Substitutions in a minibinder against a Halobellus protein

Our target is a twin-arginine translocation signal domain-containing protein from Halobellus.

Target sequence: MSRNHTPTRSELTRRRLLGAAAAGVSVGVAGCGAALDDAETTATVELSGIPNGLQRYRCTLSQDGEEPITAVDPVLVDGNEFQVVNGGVDSASVVVRAADLSGSVGAAEEPQVVFTVTFGGAVAPADVDLSVGVADDDGGASIPRDRWSVDVSEG

Starting minibinder, 68 residues: QQSRRVRRFYRAFRRARRRGSLSEFREVIRELREFYESGREDEDFNNLFDAMLREYFALRRRRRRRRQ

Folding the sequences together gives this model.
Amino acid sequence: MSRNHTPTRSELTRRRLLGAAAAGVSVGVAGCGAALDDAETTATVELSGIPNGLQRYRCTLSQDGEEPITAVDPVLVDGNEFQVVNGGVDSASVVVRAADLSGSVGAAEEPQVVFTVTFGGAVAPADVDLSVGVADDDGGASIPRDRWSVDVSEG
Amino acid sequence: QQSRRVRRFYRAFRRARRRGSLSEFREVIRELREFYESGREDEDFNNLFDAMLREYFALRRRRRRRRQ
């Protein structure tokens, strides 16, 4: 009956994302065979602030290399109002959009993480590009591009 | 099938707009989003989705101004 869901040290961080996919300790830890390629890179897309809130966005995040995306995670607008509409996992790029239909995103002066993209290997920050196609605040005004930034944690 | 589904979304969108119903707008937008989660990507659906969002938020904004 039980499937030996014993989380390993590295898998604890991703347990909530993978849900019930956790493997047994004796077998799950065998990921050492892939340890030489286990460097991950996370691109964190941020807004410097949303003083007038946020209604929606559509963004493209891409990189010049061949490292595939392994995860795309919404942060600012909840996942039930977020979509991957092109690319994503197993691709080098992703187009995402989100719309705060419920009105749960309020105004904030502090920086906001909007979404993150994880690559399965090392990606240099200079190779990552963010294009913002649409970004509207609660008044319907376009949020300036210079409020958007990408922080890349190298692998 | 695609054109028939697009016409259904457009009719529902126009009905929600005519009635000024935020809840009907949200329902149509969420249904269109779910349709796109089936992996369909084309410019016409993206344009329809963007147009529906613009009108929804414009309606919501007008309604909130009247309450103030």

Every structure and outcome here comes from computation, and none has been measured.

1. We begin in the binder's third helix with p.Phe57Tyr and p.Arg61Leu. Phe57 rests against the target's Gln55, Arg56, Ala99 and Asp100, and Arg61 against its Gly139. The mutant ranks worse than the start, which remains our working design. It cannot be placed reliably on the target. Perhaps the added hydroxyl fits poorly or the arginine is missed, but we cannot separate the two.

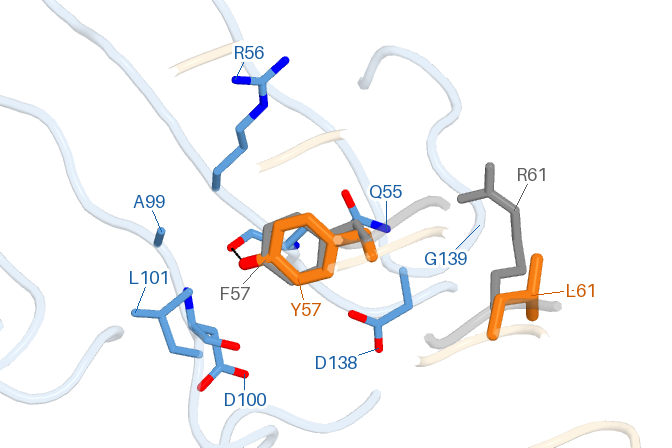
Binder p.Phe57Tyr and p.Arg61Leu near target Gln55, Arg56, Ala99 and Gly139, with old side chains gray, new ones orange and target residues blue. The close-ups each come from a single predicted structure, whose polar contacts are dashed; the text follows the consensus of the predictions, so the two can differ.

2. Next come p.Tyr56Lys and p.Phe57Glu. Beside Phe57 and its contacts, binder Tyr56 lies against target Leu101 and hydrogen-bonds to its backbone. The pair is predicted to be strongly deleterious, and no dependable binding geometry emerges. Trading neighboring rings for flexible, charged side chains probably removes surface that the binder needs to bury.

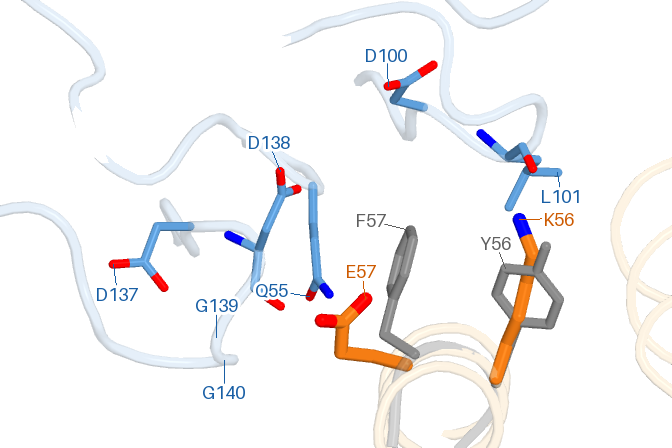
Binder p.Tyr56Lys and p.Phe57Glu, laid onto the earlier design's pose, near target Gln55, Asp100 and Leu101.

3. This mutant combines p.Val6Tyr in the first helix with p.Arg26Ile in the second. Val6 has no lasting target contact, while Arg26 leans on target Leu101. The calculation favors it, and both substitutions enter the working design. Tyr6 has no steady partner either, and Ile26 only grazes Leu101. Binder Arg30 loses its contacts with target Glu81 and Leu101, and binder Glu37 its packing against target Gln83, so the contacts do not explain the gain.

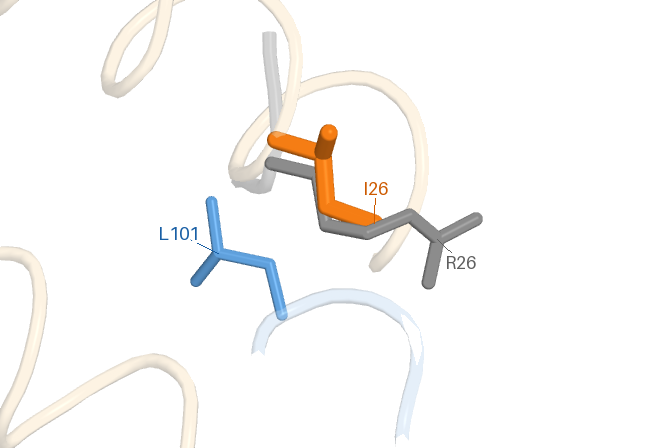
Binder p.Arg26Ile beside target Leu101.

4. Now take p.Tyr36Leu and p.Gly39Asn in the loop after the second helix, with p.Leu53Tyr in the third. Tyr36 touches target Gln83 and Arg97, Gly39 has no regular partner, and Leu53 meets target Arg56 and Ala99. The combination is computed to be unfavorable. Leu36 keeps only faint contact, Asn39 finds none, and Tyr53 extends its contacts to target Leu101. Lost loop packing or crowding by the new ring could be responsible.

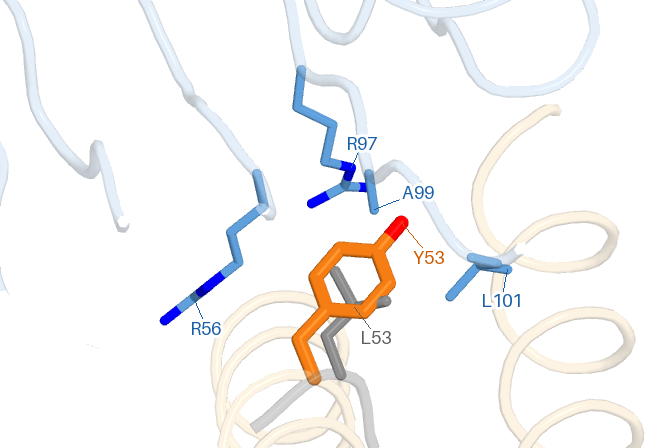
Binder p.Leu53Tyr among target Arg56, Arg97, Ala99 and Leu101.

5. A single substitution, p.Tyr56Ile, replaces the ring that lies against target Leu101 and bonds to its backbone. It is predicted to destabilize the complex severely, leaving no trustworthy placement. Since isoleucine is hydrophobic too, this position seems to need something more particular: tyrosine's reach, flat shape or hydroxyl.

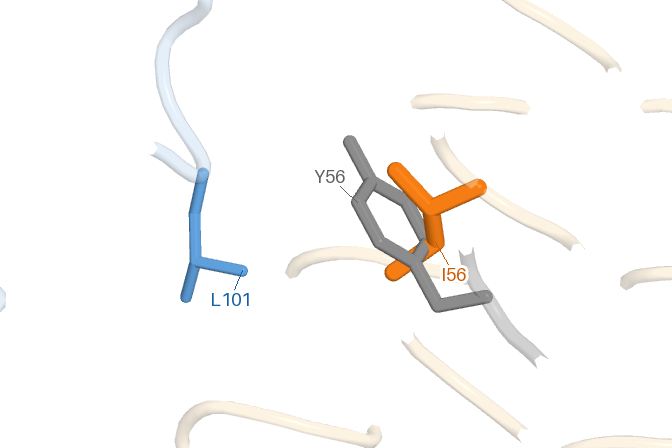
Binder p.Tyr56Ile next to target Leu101.

6. Back in the loop, p.Glu41Val changes a residue that sits against target Val85. This is predicted to be neutral, and the working design keeps Glu41. Val41 makes no persistent contact, while binder Asp50 gains a salt bridge to target Arg97. The loss and the gain may offset each other.

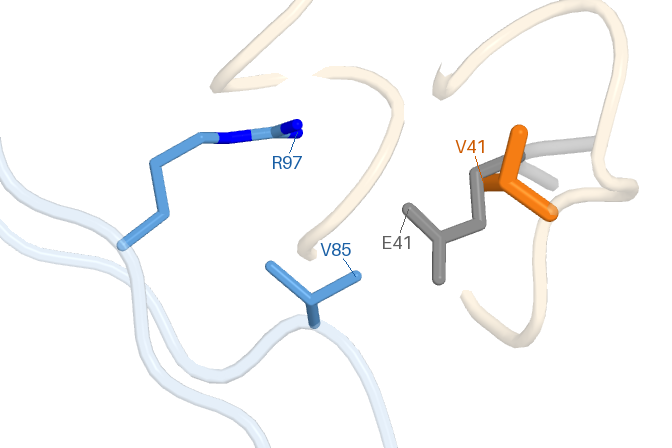
Binder p.Glu41Val with target Val85 and Arg97.

7. Here we have p.Arg33Asn, p.Glu37Gly and p.Tyr56Lys. Arg33, in the second helix, hydrogen-bonds to the backbone of target Asn80, loop residue Glu37 brushes target Phe82 and Gln83, and Tyr56 holds target Leu101. The mutant ranks far worse, and its position on the target is uncertain. Given mutant 5, losing Tyr56 could be enough, although the other substitutions may contribute.

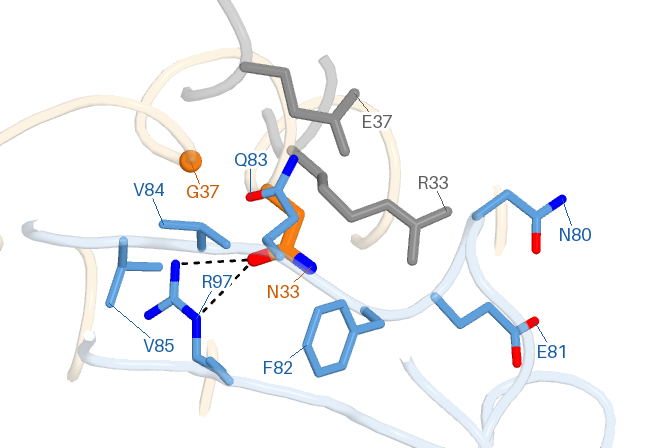
Binder p.Arg33Asn and p.Glu37Gly near target Asn80, Phe82 and Gln83.

8. In the third helix, we turn to p.Asn46Asp and p.Arg54Asp. Asn46 hydrogen-bonds to target Arg97, and Arg54 sits near the like charge of target Arg56. Together they are predicted to stabilize the complex, and both are carried forward. Asp46 forms salt bridges with target Arg58 and Arg97, and Asp54 with target Arg56. Elsewhere, binder Ile26 and Arg30 regain target Leu101 and Glu81, respectively, and binder Asp50 pairs with Arg97. Matching a positive patch with acids is the likely benefit, though neither substitution is tested alone.

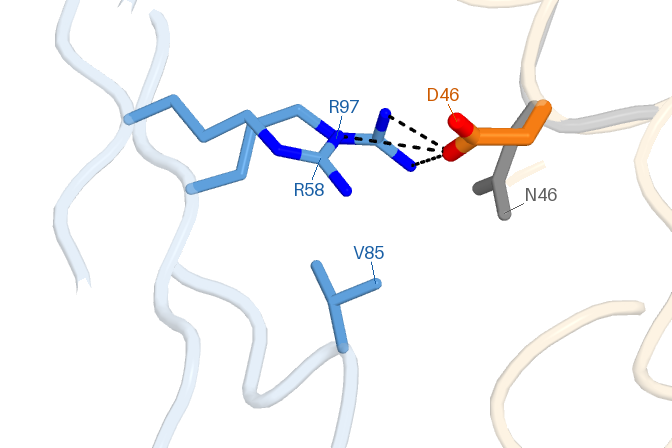
Binder p.Asn46Asp with target Arg58, Val85 and Arg97.

9. The next pair is p.Arg30Ala and p.Phe57Met. Arg30 forms a salt bridge from the second helix to target Glu81, and Phe57 covers target Gln55, Arg56, Ala99 and Asp100. This mutant is heavily disfavored by the calculation. Ala30 has no stable contact, Met57 retains only Gln55, and binder Ile26 slips off target Leu101. A new backbone hydrogen bond between binder Asp46 and target Arg97 apparently cannot compensate.

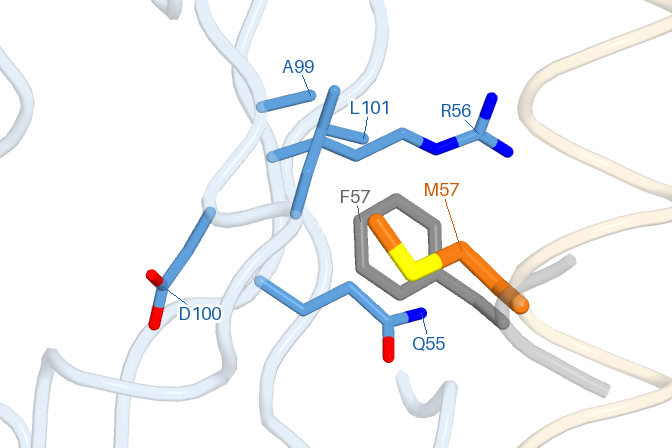
Binder p.Phe57Met near target Gln55, Arg56, Ala99 and Asp100.

10. With p.Glu34Ala, we shorten a second-helix residue that has no consistent target partner. The mutant ranks about the same and is not adopted. Alanine makes no steady contact either, suggesting that this position matters little to the interface.

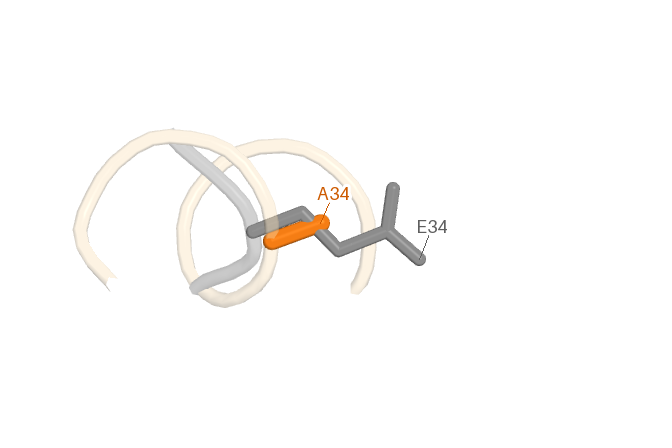
Binder p.Glu34Ala, with no target residue close enough to draw.

11. Consider p.Glu37Asp with p.Leu53Ile. Glu37 skims target Phe82 and Gln83, while Leu53 rests on target Arg56 and Ala99. The result is predicted to be deleterious. Asp37 skims only Gln83, Ile53 keeps leucine's partners, and binder Ile26 loses its packing with target Leu101. Isoleucine branches nearer the backbone and may shift the helix, but the shorter acid could also matter.

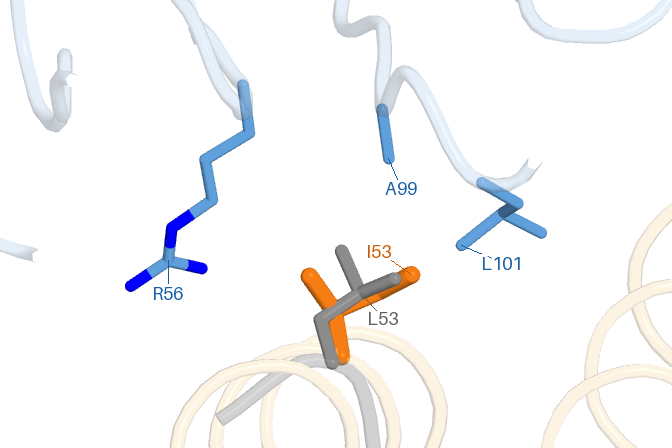
Binder p.Leu53Ile beside target Arg56, Ala99 and Leu101.

12. This mutant carries p.Tyr36Asp and p.Phe57Val. Tyr36 now makes only light contact with target Gln83 and Arg97, while Phe57 still spans target Gln55, Arg56, Ala99 and Asp100. It is computed to be highly unfavorable, with no reliable arrangement of the complex. Valine is plausibly too small to replace the ring, although Asp36 may share the blame.

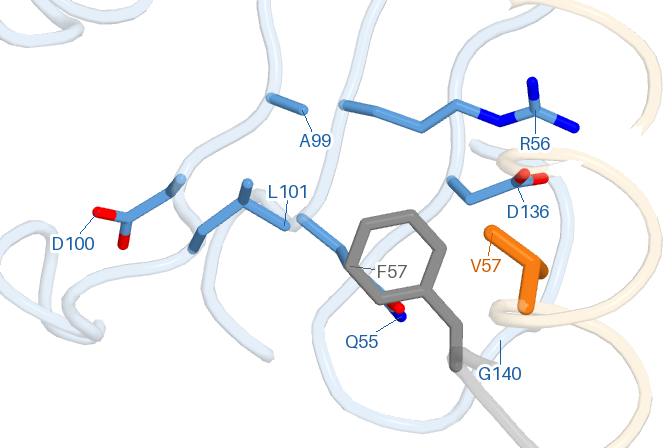
Binder p.Phe57Val near target Gln55, Arg56, Ala99 and Asp100.

13. Now p.Phe57Leu alone replaces that same ring and tests its contacts. It ranks worse than the working design. Leu57 reaches target Gln55 and Arg56 but no longer Ala99 or Asp100. With the substitution isolated, we can infer that phenylalanine's broad, nonpolar face suits this patch better than a smaller aliphatic group.

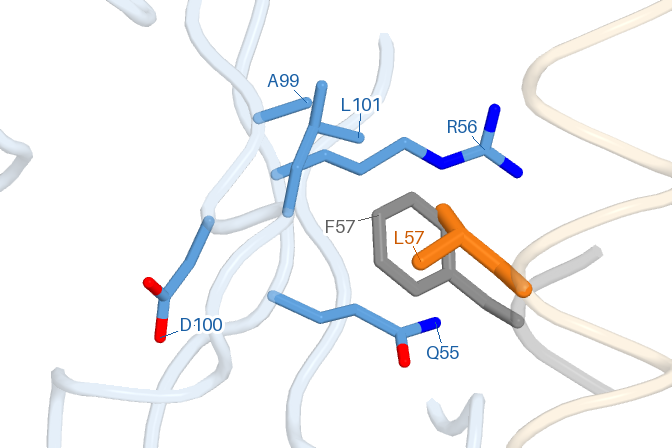
Binder p.Phe57Leu among target Gln55, Arg56, Ala99 and Asp100.

14. We next combine p.Tyr36Leu, p.Glu41Val and p.Asp50Glu. Tyr36 grazes target Gln83 and Arg97, Glu41 currently lacks a steady partner, and Asp50, in the third helix, pairs with Arg97. The set is predicted to be beneficial and joins the working design. The loop residues' contacts are unchanged, but Glu50 forms salt bridges with target Arg56, Arg58 and Arg97. Glutamate's extra reach is a plausible explanation, though this mutant does not isolate it.

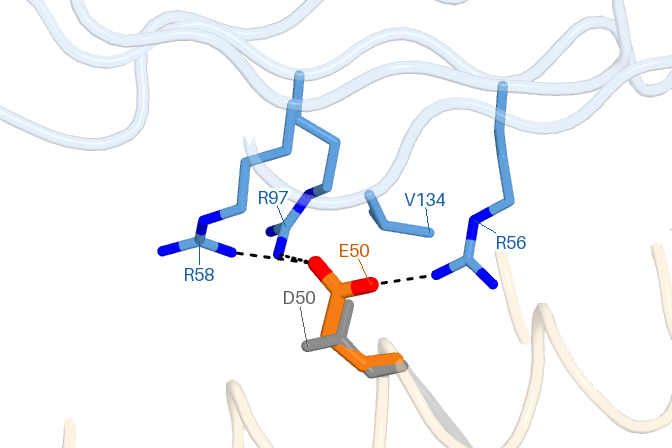
Binder p.Asp50Glu with target Arg56, Arg58 and Arg97.

15. On its own, p.Arg33Asn shortens a side chain that at this stage lies along target Gln83. The calculation disfavors it, so Arg33 stays. Asn33 scarcely reaches Gln83, which suggests that arginine's length helps span the gap.

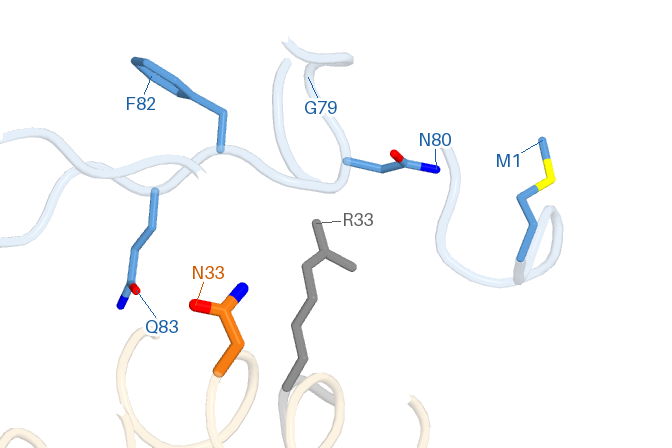
Binder p.Arg33Asn near target Asn80, Phe82 and Gln83.

16. In the third helix, p.Phe49Val replaces a ring that presses against target Arg97. The mutant ranks better and becomes the working design. Val49 still touches Arg97, and backbone-to-backbone hydrogen bonds appear in the loop, joining binder Gly39 to target Val84 and Gly87, and binder Arg40 to target Val85. The smaller side chain may let the loop settle against the target's strand.

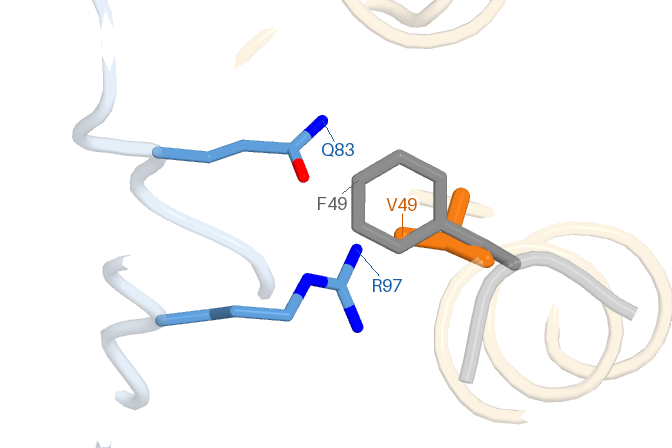
Binder p.Phe49Val beside target Gln83 and Arg97.

Mutant 16 is the best design overall. It ranks far better than the start, and its interface is predicted with confidence. It carries p.Val6Tyr, p.Arg26Ile, p.Tyr36Leu, p.Glu41Val, p.Asn46Asp, p.Phe49Val, p.Asp50Glu and p.Arg54Asp.

Final sequence: QQSRRYRRFYRAFRRARRRGSLSEFIEVIRELREFLESGRVDEDFDNLVEAMLDEYFALRRRRRRRRQ

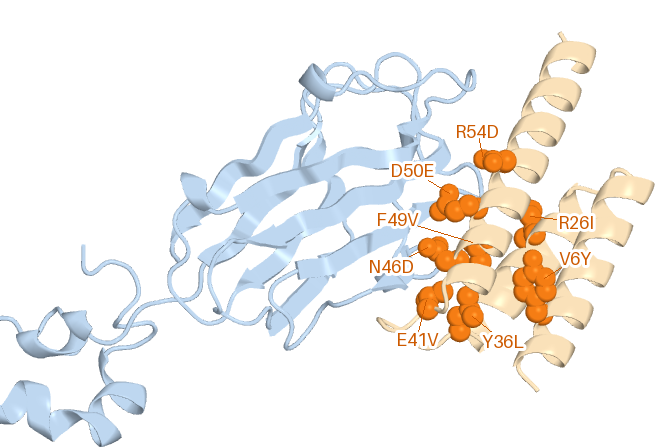
The whole final complex, with the target pale blue, the binder pale orange and side chains that differ from the start as orange spheres.

So what does this target want from a binder? First, the predictions favor keeping the third helix's packing residues: Tyr56 against target Leu101 and its backbone, Phe57 across target Gln55, Arg56 and Ala99, and Leu53 alongside. Second, they favor acids facing the target's Arg56, Arg58 and Arg97, here binder Asp46, Glu50 and Asp54, although these arrive in combined substitutions. Third, they favor valine over phenylalanine at binder position 49, with loop residues 39 to 41 bonding backbone to backbone with target Val84, Val85 and Gly87.

Around this center, the model places binder Ile26 and Ile29 against target Leu101, binder Arg30 at target Glu81, and binder Arg33 at target Asn80 and Gln83. Binder Arg60 hydrogen-bonds to the target backbone at Asp100 and Leu101, and binder Arg61 to target Gln55.

The predictions argue against replacing the binder's Tyr56 or Phe57, even with hydrophobic aliphatic side chains, and against shortening its Arg33. With less certainty, they also disfavor reshaping its Leu53 or pointing a positive charge at the target's arginine patch.